Q: The target is the eukaryotic large ribosomal subunit protein eL22: MSRGNAAGPKGKKKGVTFTIDCSKPVEDKIMDIASLEKFLQERIKVGGKAGALGETVTLTRDKSKIIVTSDGAFSKRYLKYLTKRYLKKHNVRDWLRVIASNKDRTVYELRYFNIAENEGEEED

The starting design is a 64-residue minibinder: QDYLYYIFAGRIALFFARKYAKATPRQRRKIIRIAKRSYRNNPEVYEYFMKELERDLKEYEAQQ

In silico complex, binder last:
Amino acid sequence: MSRGNAAGPKGKKKGVTFTIDCSKPVEDKIMDIASLEKFLQERIKVGGKAGALGETVTLTRDKSKIIVTSDGAFSKRYLKYLTKRYLKKHNVRDWLRVIASNKDRTVYELRYFNIAENEGEEED
Amino acid sequence: QDYLYYIFAGRIALFFARKYAKATPRQRRKIIRIAKRSYRNNPEVYEYFMKELERDLKEYEAQQ
């Protein structure tokens, strides 16, 4: 389906939703989804103050995904930044990439860097 | 720098040991380069990662 996107809505409490899909690192036990959720609850700044989400930003978990709902003042890029900060805190940032999903632009996926599963000798 | 750094380094070494065993020399150098970058401020964690990778590789190859 094609999408025209002229001037969009803004400023109202219509909310935007972003998702961090952590399935791969959680399955491999190098990430705890509750730990990421707690980190986001503590570090997201609203009005310049961290940890005061109120009703402006809501975090929920769906299995190995974090769903972030916001009144529109929260950006997808800010979510990526915080996710990278989390990965750095746990010393796994250089091993994991925060990649925007081609299937859904509101979703970030955590993927391992590509050492050559795609660059292996062709023939396979 | 805490215990968590070592725990995660060890789990990453385990995850990449099988890939390392099957990797070309160029791919192996890439894994090492990323580890050097990731642990550049924590050389003790880098050394631990390398020891764990080597240990896991030997165990994988022994089981083949």
């Amino acid at each position: 389906m094609s999408r025209g996107n002229a001037a969009g809505p803004k400023g109202k409490k219509k909310g935007v939703t972003f998702t961090i899909d952590c399935s791969k690192p959680v399955e491999d036990k190098i990430m705890d989804i509750a730990s990421l959720e707690k980190f986001l609850q503590e570090r997201i700044k609203v009005g310049g103050k961290a940890g005061a989400l109120g009703e402006t930003v809501t975090l929920t978990r769906d299995k190995s995904k974090i769903i972030v709902t916001s009144d529109g003042a929260f950006s997808k890029r800010y979510l990526k930044y915080l996710t990278k900060r989390y990965l750095k805190k746990h010393n796994v940032r250089d091993w994991l990439r925060v990649i925007a999903s081609n299937k859904d632009r509101t979703v970030y996926e955590l993927r391992y860097f590509n050492i050559a599963e795609n660059e292996g000798e062709e023939e396979d | 720098q805490d215990y968590l750094y070592y725990i995660f380094a060890g789990r990453i070494a385990l995850f990449f040991a099988r890939k390392y065993a099957k990797a070309t020399p160029r791919q192996r150098r890439k894994i090492i380069r990323i580890a050097k970058r990731s642990y550049r401020n924590n050389p003790e964690v880098y050394e631990y990662f390398m020891k764990e990778l080597e240990r896991d590789l030997k165990e994988y190859e022994a089981q083949q």

How does it sit on the target?

A: Every structure and outcome discussed here is computed, not measured. On the binder's first helix, Phe8, Ile12, Phe15 and Phe16 cover a largely hydrophobic target surface that includes Ile30, Val92, Trp95, Tyr112 and Phe113. The second helix runs past the target's Ile115, Phe113, Trp95 and Asp94, where binder Arg37 makes a salt bridge. Phe49, on the third helix, also reaches target Trp95. This design is the reference until a mutant outperforms it.

Q: What happens with Lys19 to Gln together with Gln27 to Trp?

A: Lys19, on the first helix, grazes target Ile115, and Gln27, on the second, rests against it. The mutant underperforms in silico and is set aside. Both new residues contact Ile115, and Trp27 adds target Phe113, but binder Tyr5 and Phe8 lose the target's His90 and Val92, respectively. The bulky indole may shift the binder, though the two mutations cannot be judged separately.

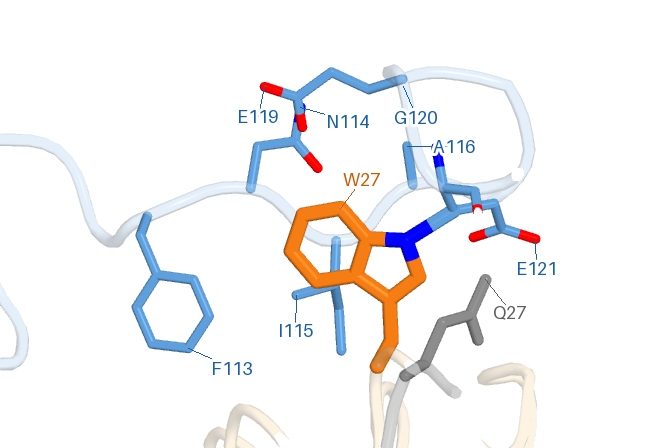
Gln27 to Trp, with the old side chain gray, the new one orange, and target residues including Phe113 and Ile115 blue. In every panel, a dashed line is a polar contact in that particular model; a bond that most other predictions lack is treated as absent in the text.

Q: And Phe15 to Val?

A: Phe15, on the first helix, lies against target Tyr112. The mutation is predicted to be beneficial, and this mutant becomes the reference. Val15 keeps Tyr112 and also meets target Asp28, although some contacts elsewhere lapse, including that of binder Phe16 with target Phe113. A compact hydrophobic side chain may fit this spot more easily than a ring.

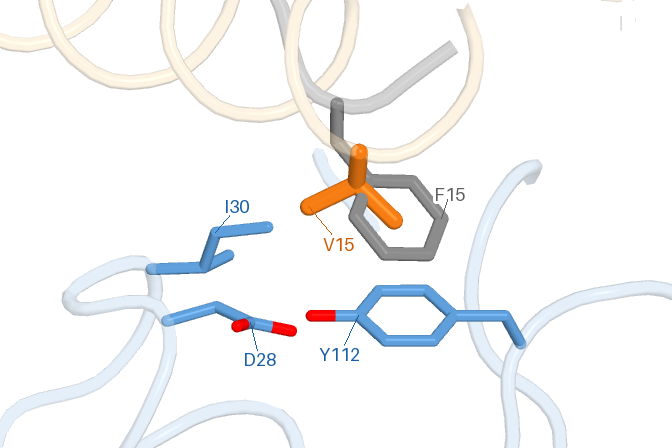
Phe15 to Val, with target Asp28, Ile30 and Tyr112.

Q: What does Ala23 to Gly do?

A: Ala23, in the loop after the first helix, only brushes target Ile115. The change is predicted to be neutral and is not kept. Glycine has no lasting target contact, so the lost methyl group probably contributes little.

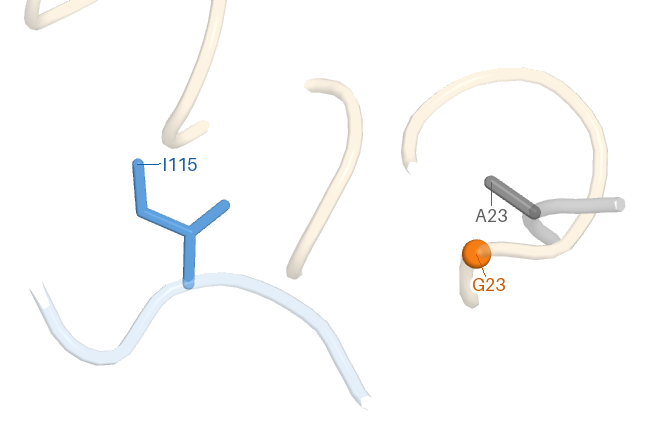
Ala23 to Gly, with target Ile115.

Q: How about Pro25 to Lys?

A: Pro25 begins the second helix and does not engage the target. In silico the mutant matches the reference, which stays. Lysine finds no steady partner either, which likely explains the tie.

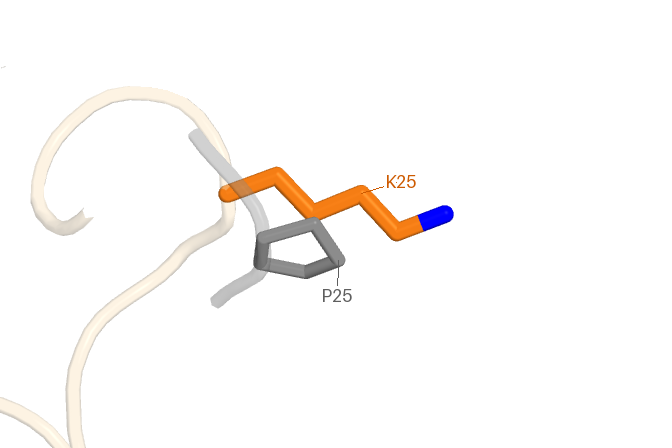
Pro25 to Lys, with no target residue near enough to show.

Q: What comes of Phe8 to Thr?

A: Phe8, on the first helix, sits against the target's Ile30, His90 and Val92. This mutant outperforms the reference in silico and replaces it, so Thr8 joins Val15. The smaller, polar threonine only skims His90 and Val92, while binder Ser38 gains a hydrogen bond to target Asp94. Removing the ring may let the binder settle differently, but the local contacts do not explain the gain.

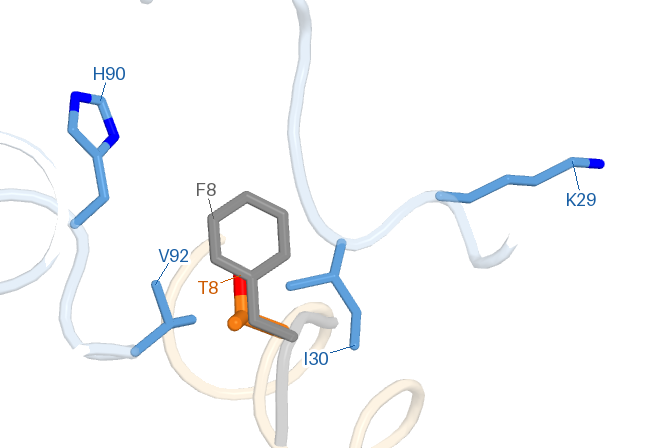
Phe8 to Thr, with target Lys29, Ile30, His90 and Val92.

Q: With Thr8 in place, what does Pro25 to Lys do?

A: The proline still has no steady target contact. The prediction is neutral, and proline stays. Lys25 again fails to engage the target.

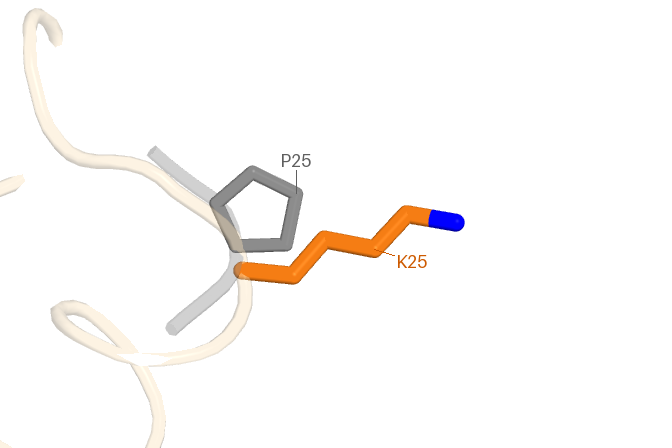
Pro25 to Lys, with no target residue within drawing range.

Q: And binder Lys30 to Arg?

A: Lys30, on the second helix, lies along the target's Phe113 and Ile115. The swap is predicted to be neutral and is not adopted. Arginine keeps Phe113 but trades Ile115 for a hydrogen bond to the backbone of target Asn114, plausibly an even exchange.

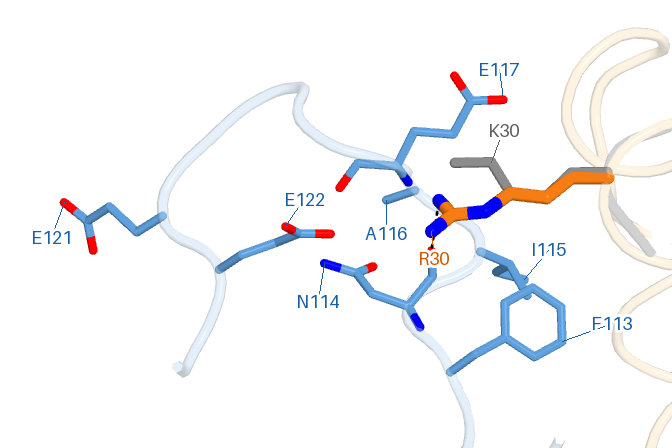
Lys30 to Arg, with target residues including Phe113, Asn114 and Ile115.

Q: What about Gln27 to Glu?

A: Gln27 leans on target Ile115. The mutant performs on a par with the reference in silico, so the reference stands. Glutamate touches the target's Ile115, Ala116 and Glu117, but the wider contact with this loop apparently adds little by itself.

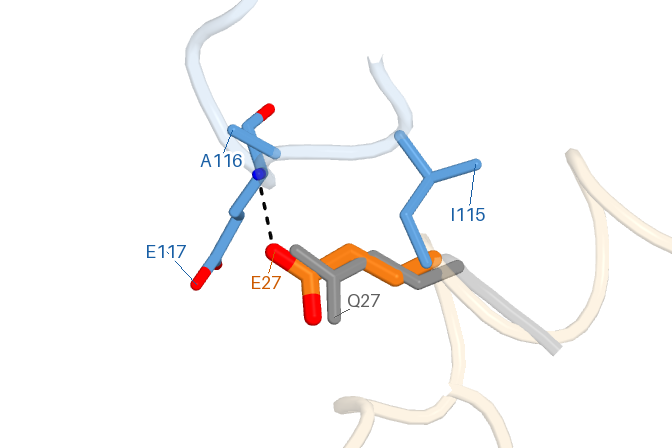
Gln27 to Glu, with target Ile115, Ala116 and Glu117.

Q: How does the charge reversal Glu54 to Lys fare?

A: Glu54, on the third helix, has no stable partner on the target. The reversal is predicted to be neutral and is left out. Lysine has no partner either, so the charge here probably matters little to the interface.

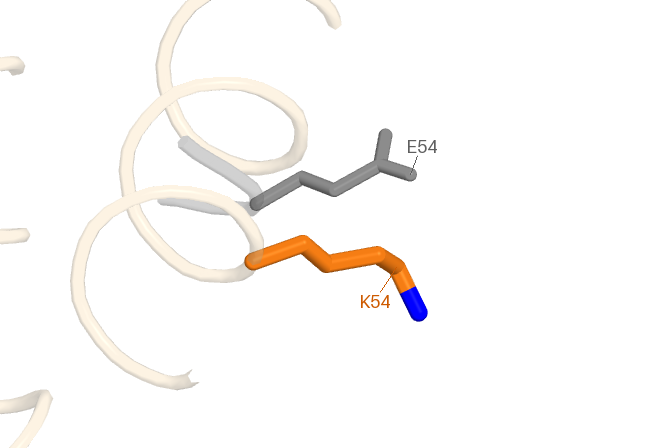
Glu54 to Lys, with no target residue close enough to appear.

Q: And Thr24 to Ser?

A: Thr24 is a loop residue with no persistent target contact. The predicted effect is neutral, and threonine remains. Serine also stays off the target. Nearby, binder Arg26 gains a salt bridge to target Glu121, but such a pair on the target's acidic tail may be too exposed to count for much.

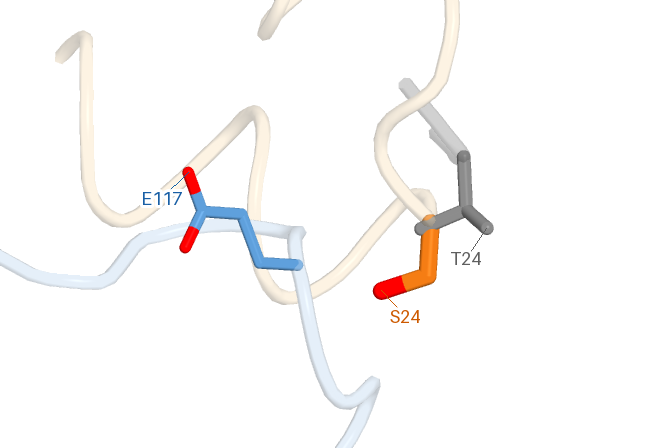
Thr24 to Ser, with target Glu117.

Q: What if Gln27 to Glu is combined with Ile34 to Val?

A: Gln27 contacts target Ile115, and Ile34, midway along the second helix, presses on the target's Asp94, Trp95 and Phe113. The pair is predicted to be beneficial, and both mutations enter the reference. Val34 keeps the same partners, and Glu27 touches target Ile115 and Ala116. Binder Phe16 regains target Phe113, binder Lys30 hydrogen-bonds to the backbone of target Glu117, and binder Arg33 forms a salt bridge with target Glu119. Binder Tyr39 loses its hydrogen bond to Trp95.

Valine, one carbon smaller, may let its neighbours come closer. Since Glu27 alone is neutral, the gain seems to need Val34, either by itself or in concert with Glu27.

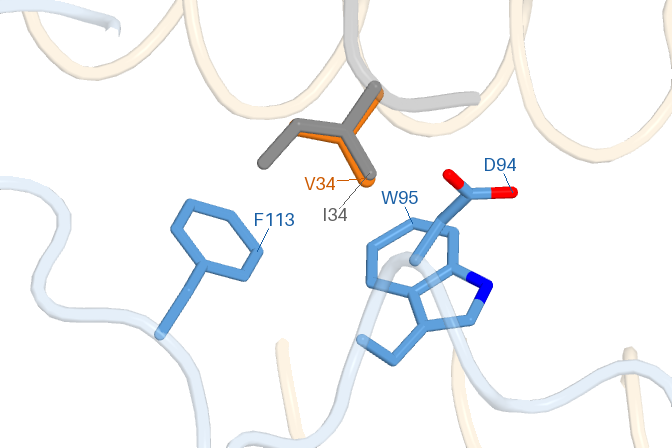
Ile34 to Val, with target Asp94, Trp95 and Phe113.

Q: What does Lys19 to Arg do?

A: Lys19 just reaches target Ile115. The mutant ties with the reference in silico and is not carried forward. Arginine merely grazes the target's Tyr112 and Ile115, and the bridge from binder Arg33 to target Glu119 drops out. This looks like a peripheral position where either positive side chain serves.

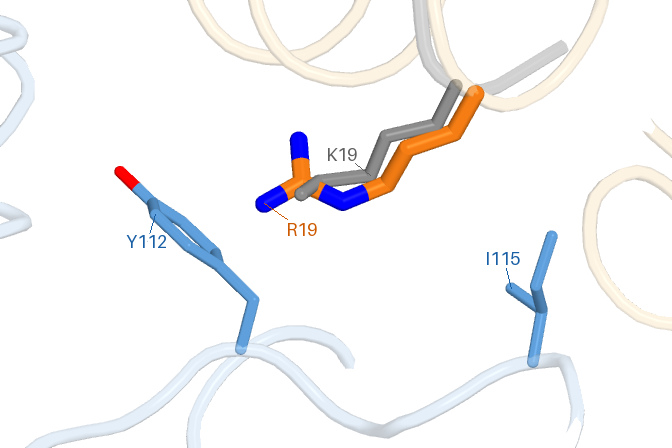
Lys19 to Arg, with target Tyr112 and Ile115.

Q: How about Arg37 to Phe with Ser38 to Lys?

A: Both are on the second helix. Arg37 forms salt bridges with the target's Asp94 and Glu119, though near the like charge of its Arg97. Ser38 touches Asp94 and hydrogen-bonds to target Trp95. The combination is predicted to be strongly deleterious, and the reference holds. Phe37 has no steady target contact. Lys38 pairs with Asp94 but lacks the bond to Trp95, and binder Val34 loses its contact with Asp94. The new bridge probably cannot replace the original polar network, though neither mutation can be singled out.

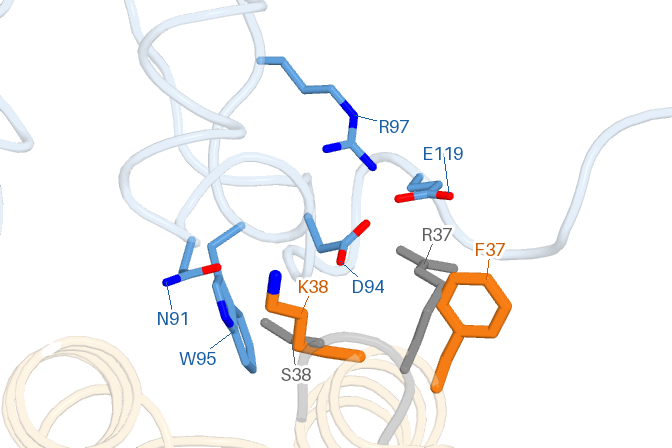
Arg37 to Phe and Ser38 to Lys, with target residues including Asp94, Trp95, Arg97 and Glu119.

Q: And Val15 to Leu with Val34 to Trp?

A: Val15 meets the target's Asp28 and Tyr112, and Val34 its Asp94, Trp95 and Phe113. In silico this mutant underperforms by a wide margin, so both valines stay. Leu15 keeps the same partners, while Trp34 exchanges Asp94 for target Ile115. Binder Phe16 and Lys30 both lose target Phe113, despite some gains elsewhere. Crowding by the indole is a plausible cause, but leucine may share the blame.

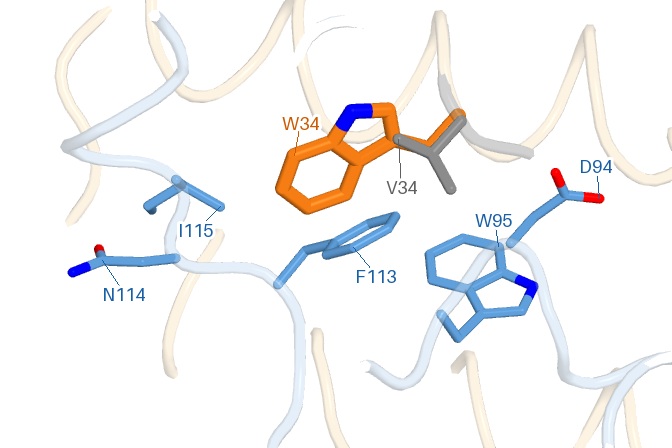
Val34 to Trp, with target residues including Asp94, Trp95, Phe113 and Ile115.

Q: What does Pro25 to Lys do alongside Glu27 and Val34?

A: Pro25 remains clear of the target. The mutation is once more predicted to be neutral and is not retained. Lysine makes no steady contact, and binder Arg33 loses its bridge to target Glu119, which suggests that this bridge is dispensable.

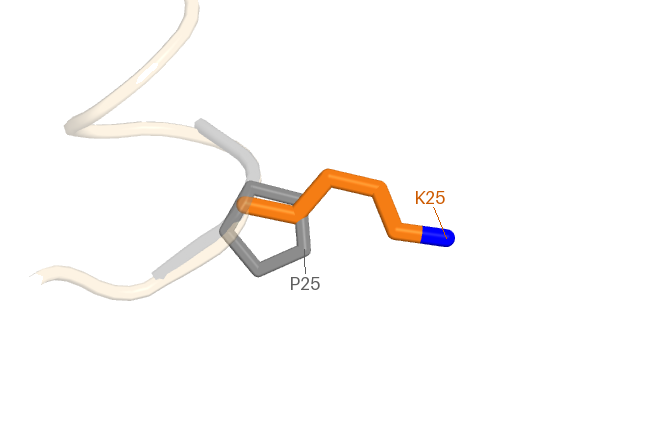
Pro25 to Lys, with no target residue close enough to draw.

Q: What about Val34 to Glu?

A: Val34 nestles against the target's Trp95 and Phe113, beside its Asp94. Glutamate is predicted to be deleterious, so valine is kept. Glu34 still touches both rings and gains a salt bridge to target Arg97, but it sits near the negative Asp94. That repulsion, and the cost of partly burying a charge, likely outweigh the bridge.

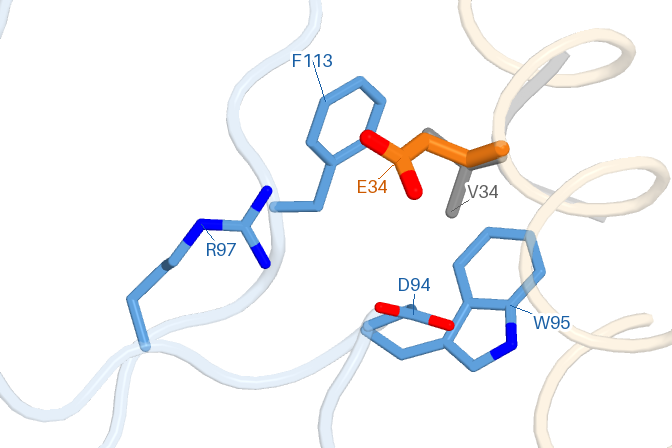
Val34 to Glu, with target Asp94, Trp95, Arg97 and Phe113.

Q: How does Phe16 to Met fare?

A: From the first helix, Phe16 contacts the target's Trp95, Tyr112 and Phe113. The mutant comes out level in silico, leaving the reference unchanged. Methionine reaches the same residues, suggesting that hydrophobic bulk matters more here than aromaticity.

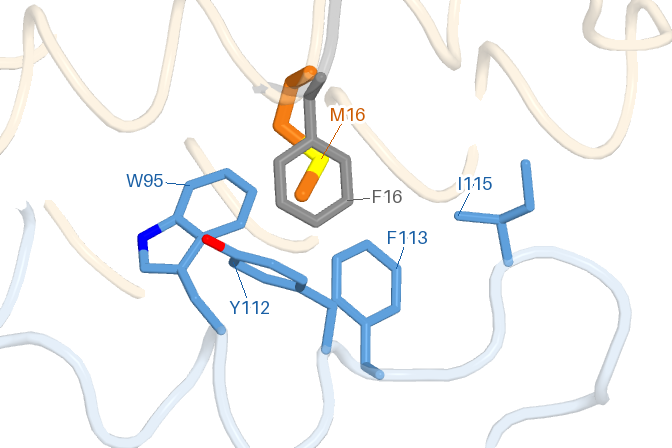
Phe16 to Met, with target Trp95, Tyr112, Phe113 and Ile115.

Q: And Tyr5 to Phe with Glu27 to Asp?

A: Tyr5, early in the first helix, rests on target Asn91, and Glu27 on target Ile115 and Ala116. The mutant underperforms in silico and is dropped. Phe5 keeps Asn91, but Asp27 hardly reaches its partners. Binder Lys30 also loses Ile115 and its hydrogen bond to the backbone of target Asn114. The shorter aspartate may loosen the hold on this loop, although an effect of the missing tyrosine hydroxyl cannot be excluded.

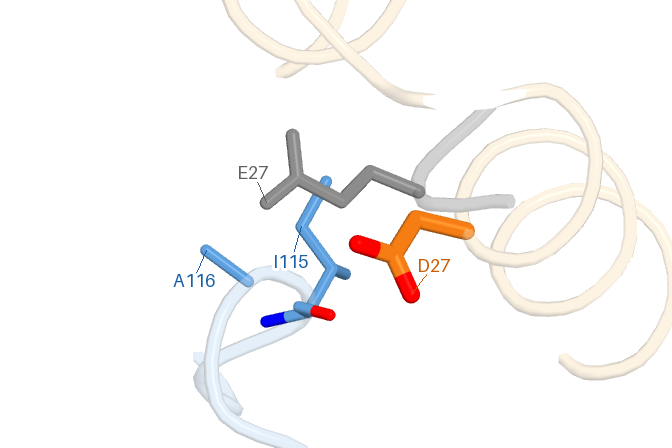
Glu27 to Asp, with target Ile115 and Ala116.

Q: What happens with Arg11 to Ala?

A: Arg11, on the first helix, lies against target Lys29 and hydrogen-bonds to its backbone. The truncation is predicted to be neutral, and arginine stays. Alanine only brushes the target's Asp28, Lys29 and Ile30. The hydrogen bond may be worth little because water can replace it.

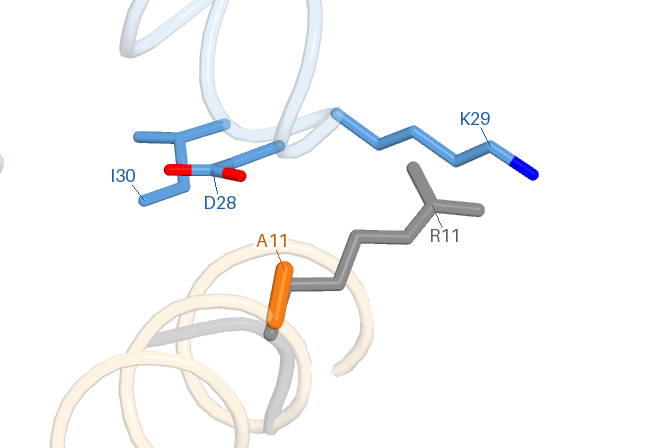
Arg11 to Ala, with target Asp28, Lys29 and Ile30.

Q: Where does that leave the design?

A: The best design overall carries Phe8 to Thr, Phe15 to Val, Gln27 to Glu and Ile34 to Val. It far outperforms the starting design in silico, and its interface is predicted with confidence.

Its sequence is: QDYLYYITAGRIALVFARKYAKATPRERRKIIRVAKRSYRNNPEVYEYFMKELERDLKEYEAQQ

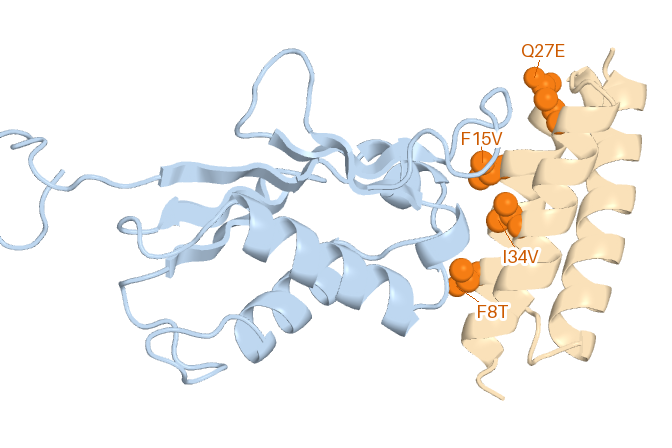
The whole final complex, with the target pale blue, the binder pale orange, and side chains that differ from the start as orange spheres.

Q: What does this target want from a binder?

A: The predictions favor hydrophobic cover for the target's Trp95, Tyr112 and Phe113, without excess bulk. Binder Ile12, Ala35, Tyr39 and Phe49 surround Trp95, though no mutant tests them, and position 16 accepts phenylalanine or methionine. Small branched side chains are favored at three binder positions: threonine at 8, valine at 15 and, in company with Glu27, valine at 34.

Around that core, the predictions favor keeping Arg37 and Ser38 as polar partners for the target's Asp94, Glu119 and Trp95. The target loop around Ile115 appears to suit a side chain of glutamate's length at binder position 27, and lysine or arginine at 30. Changes at binder positions 23, 24, 25 and 54 bring no predicted gain.

The predictions argue against a negative charge at position 34. On the less certain evidence of paired mutations, they also disfavor tryptophan at 27 or 34, aspartate at 27, and replacing Arg37 and Ser38 with phenylalanine and lysine.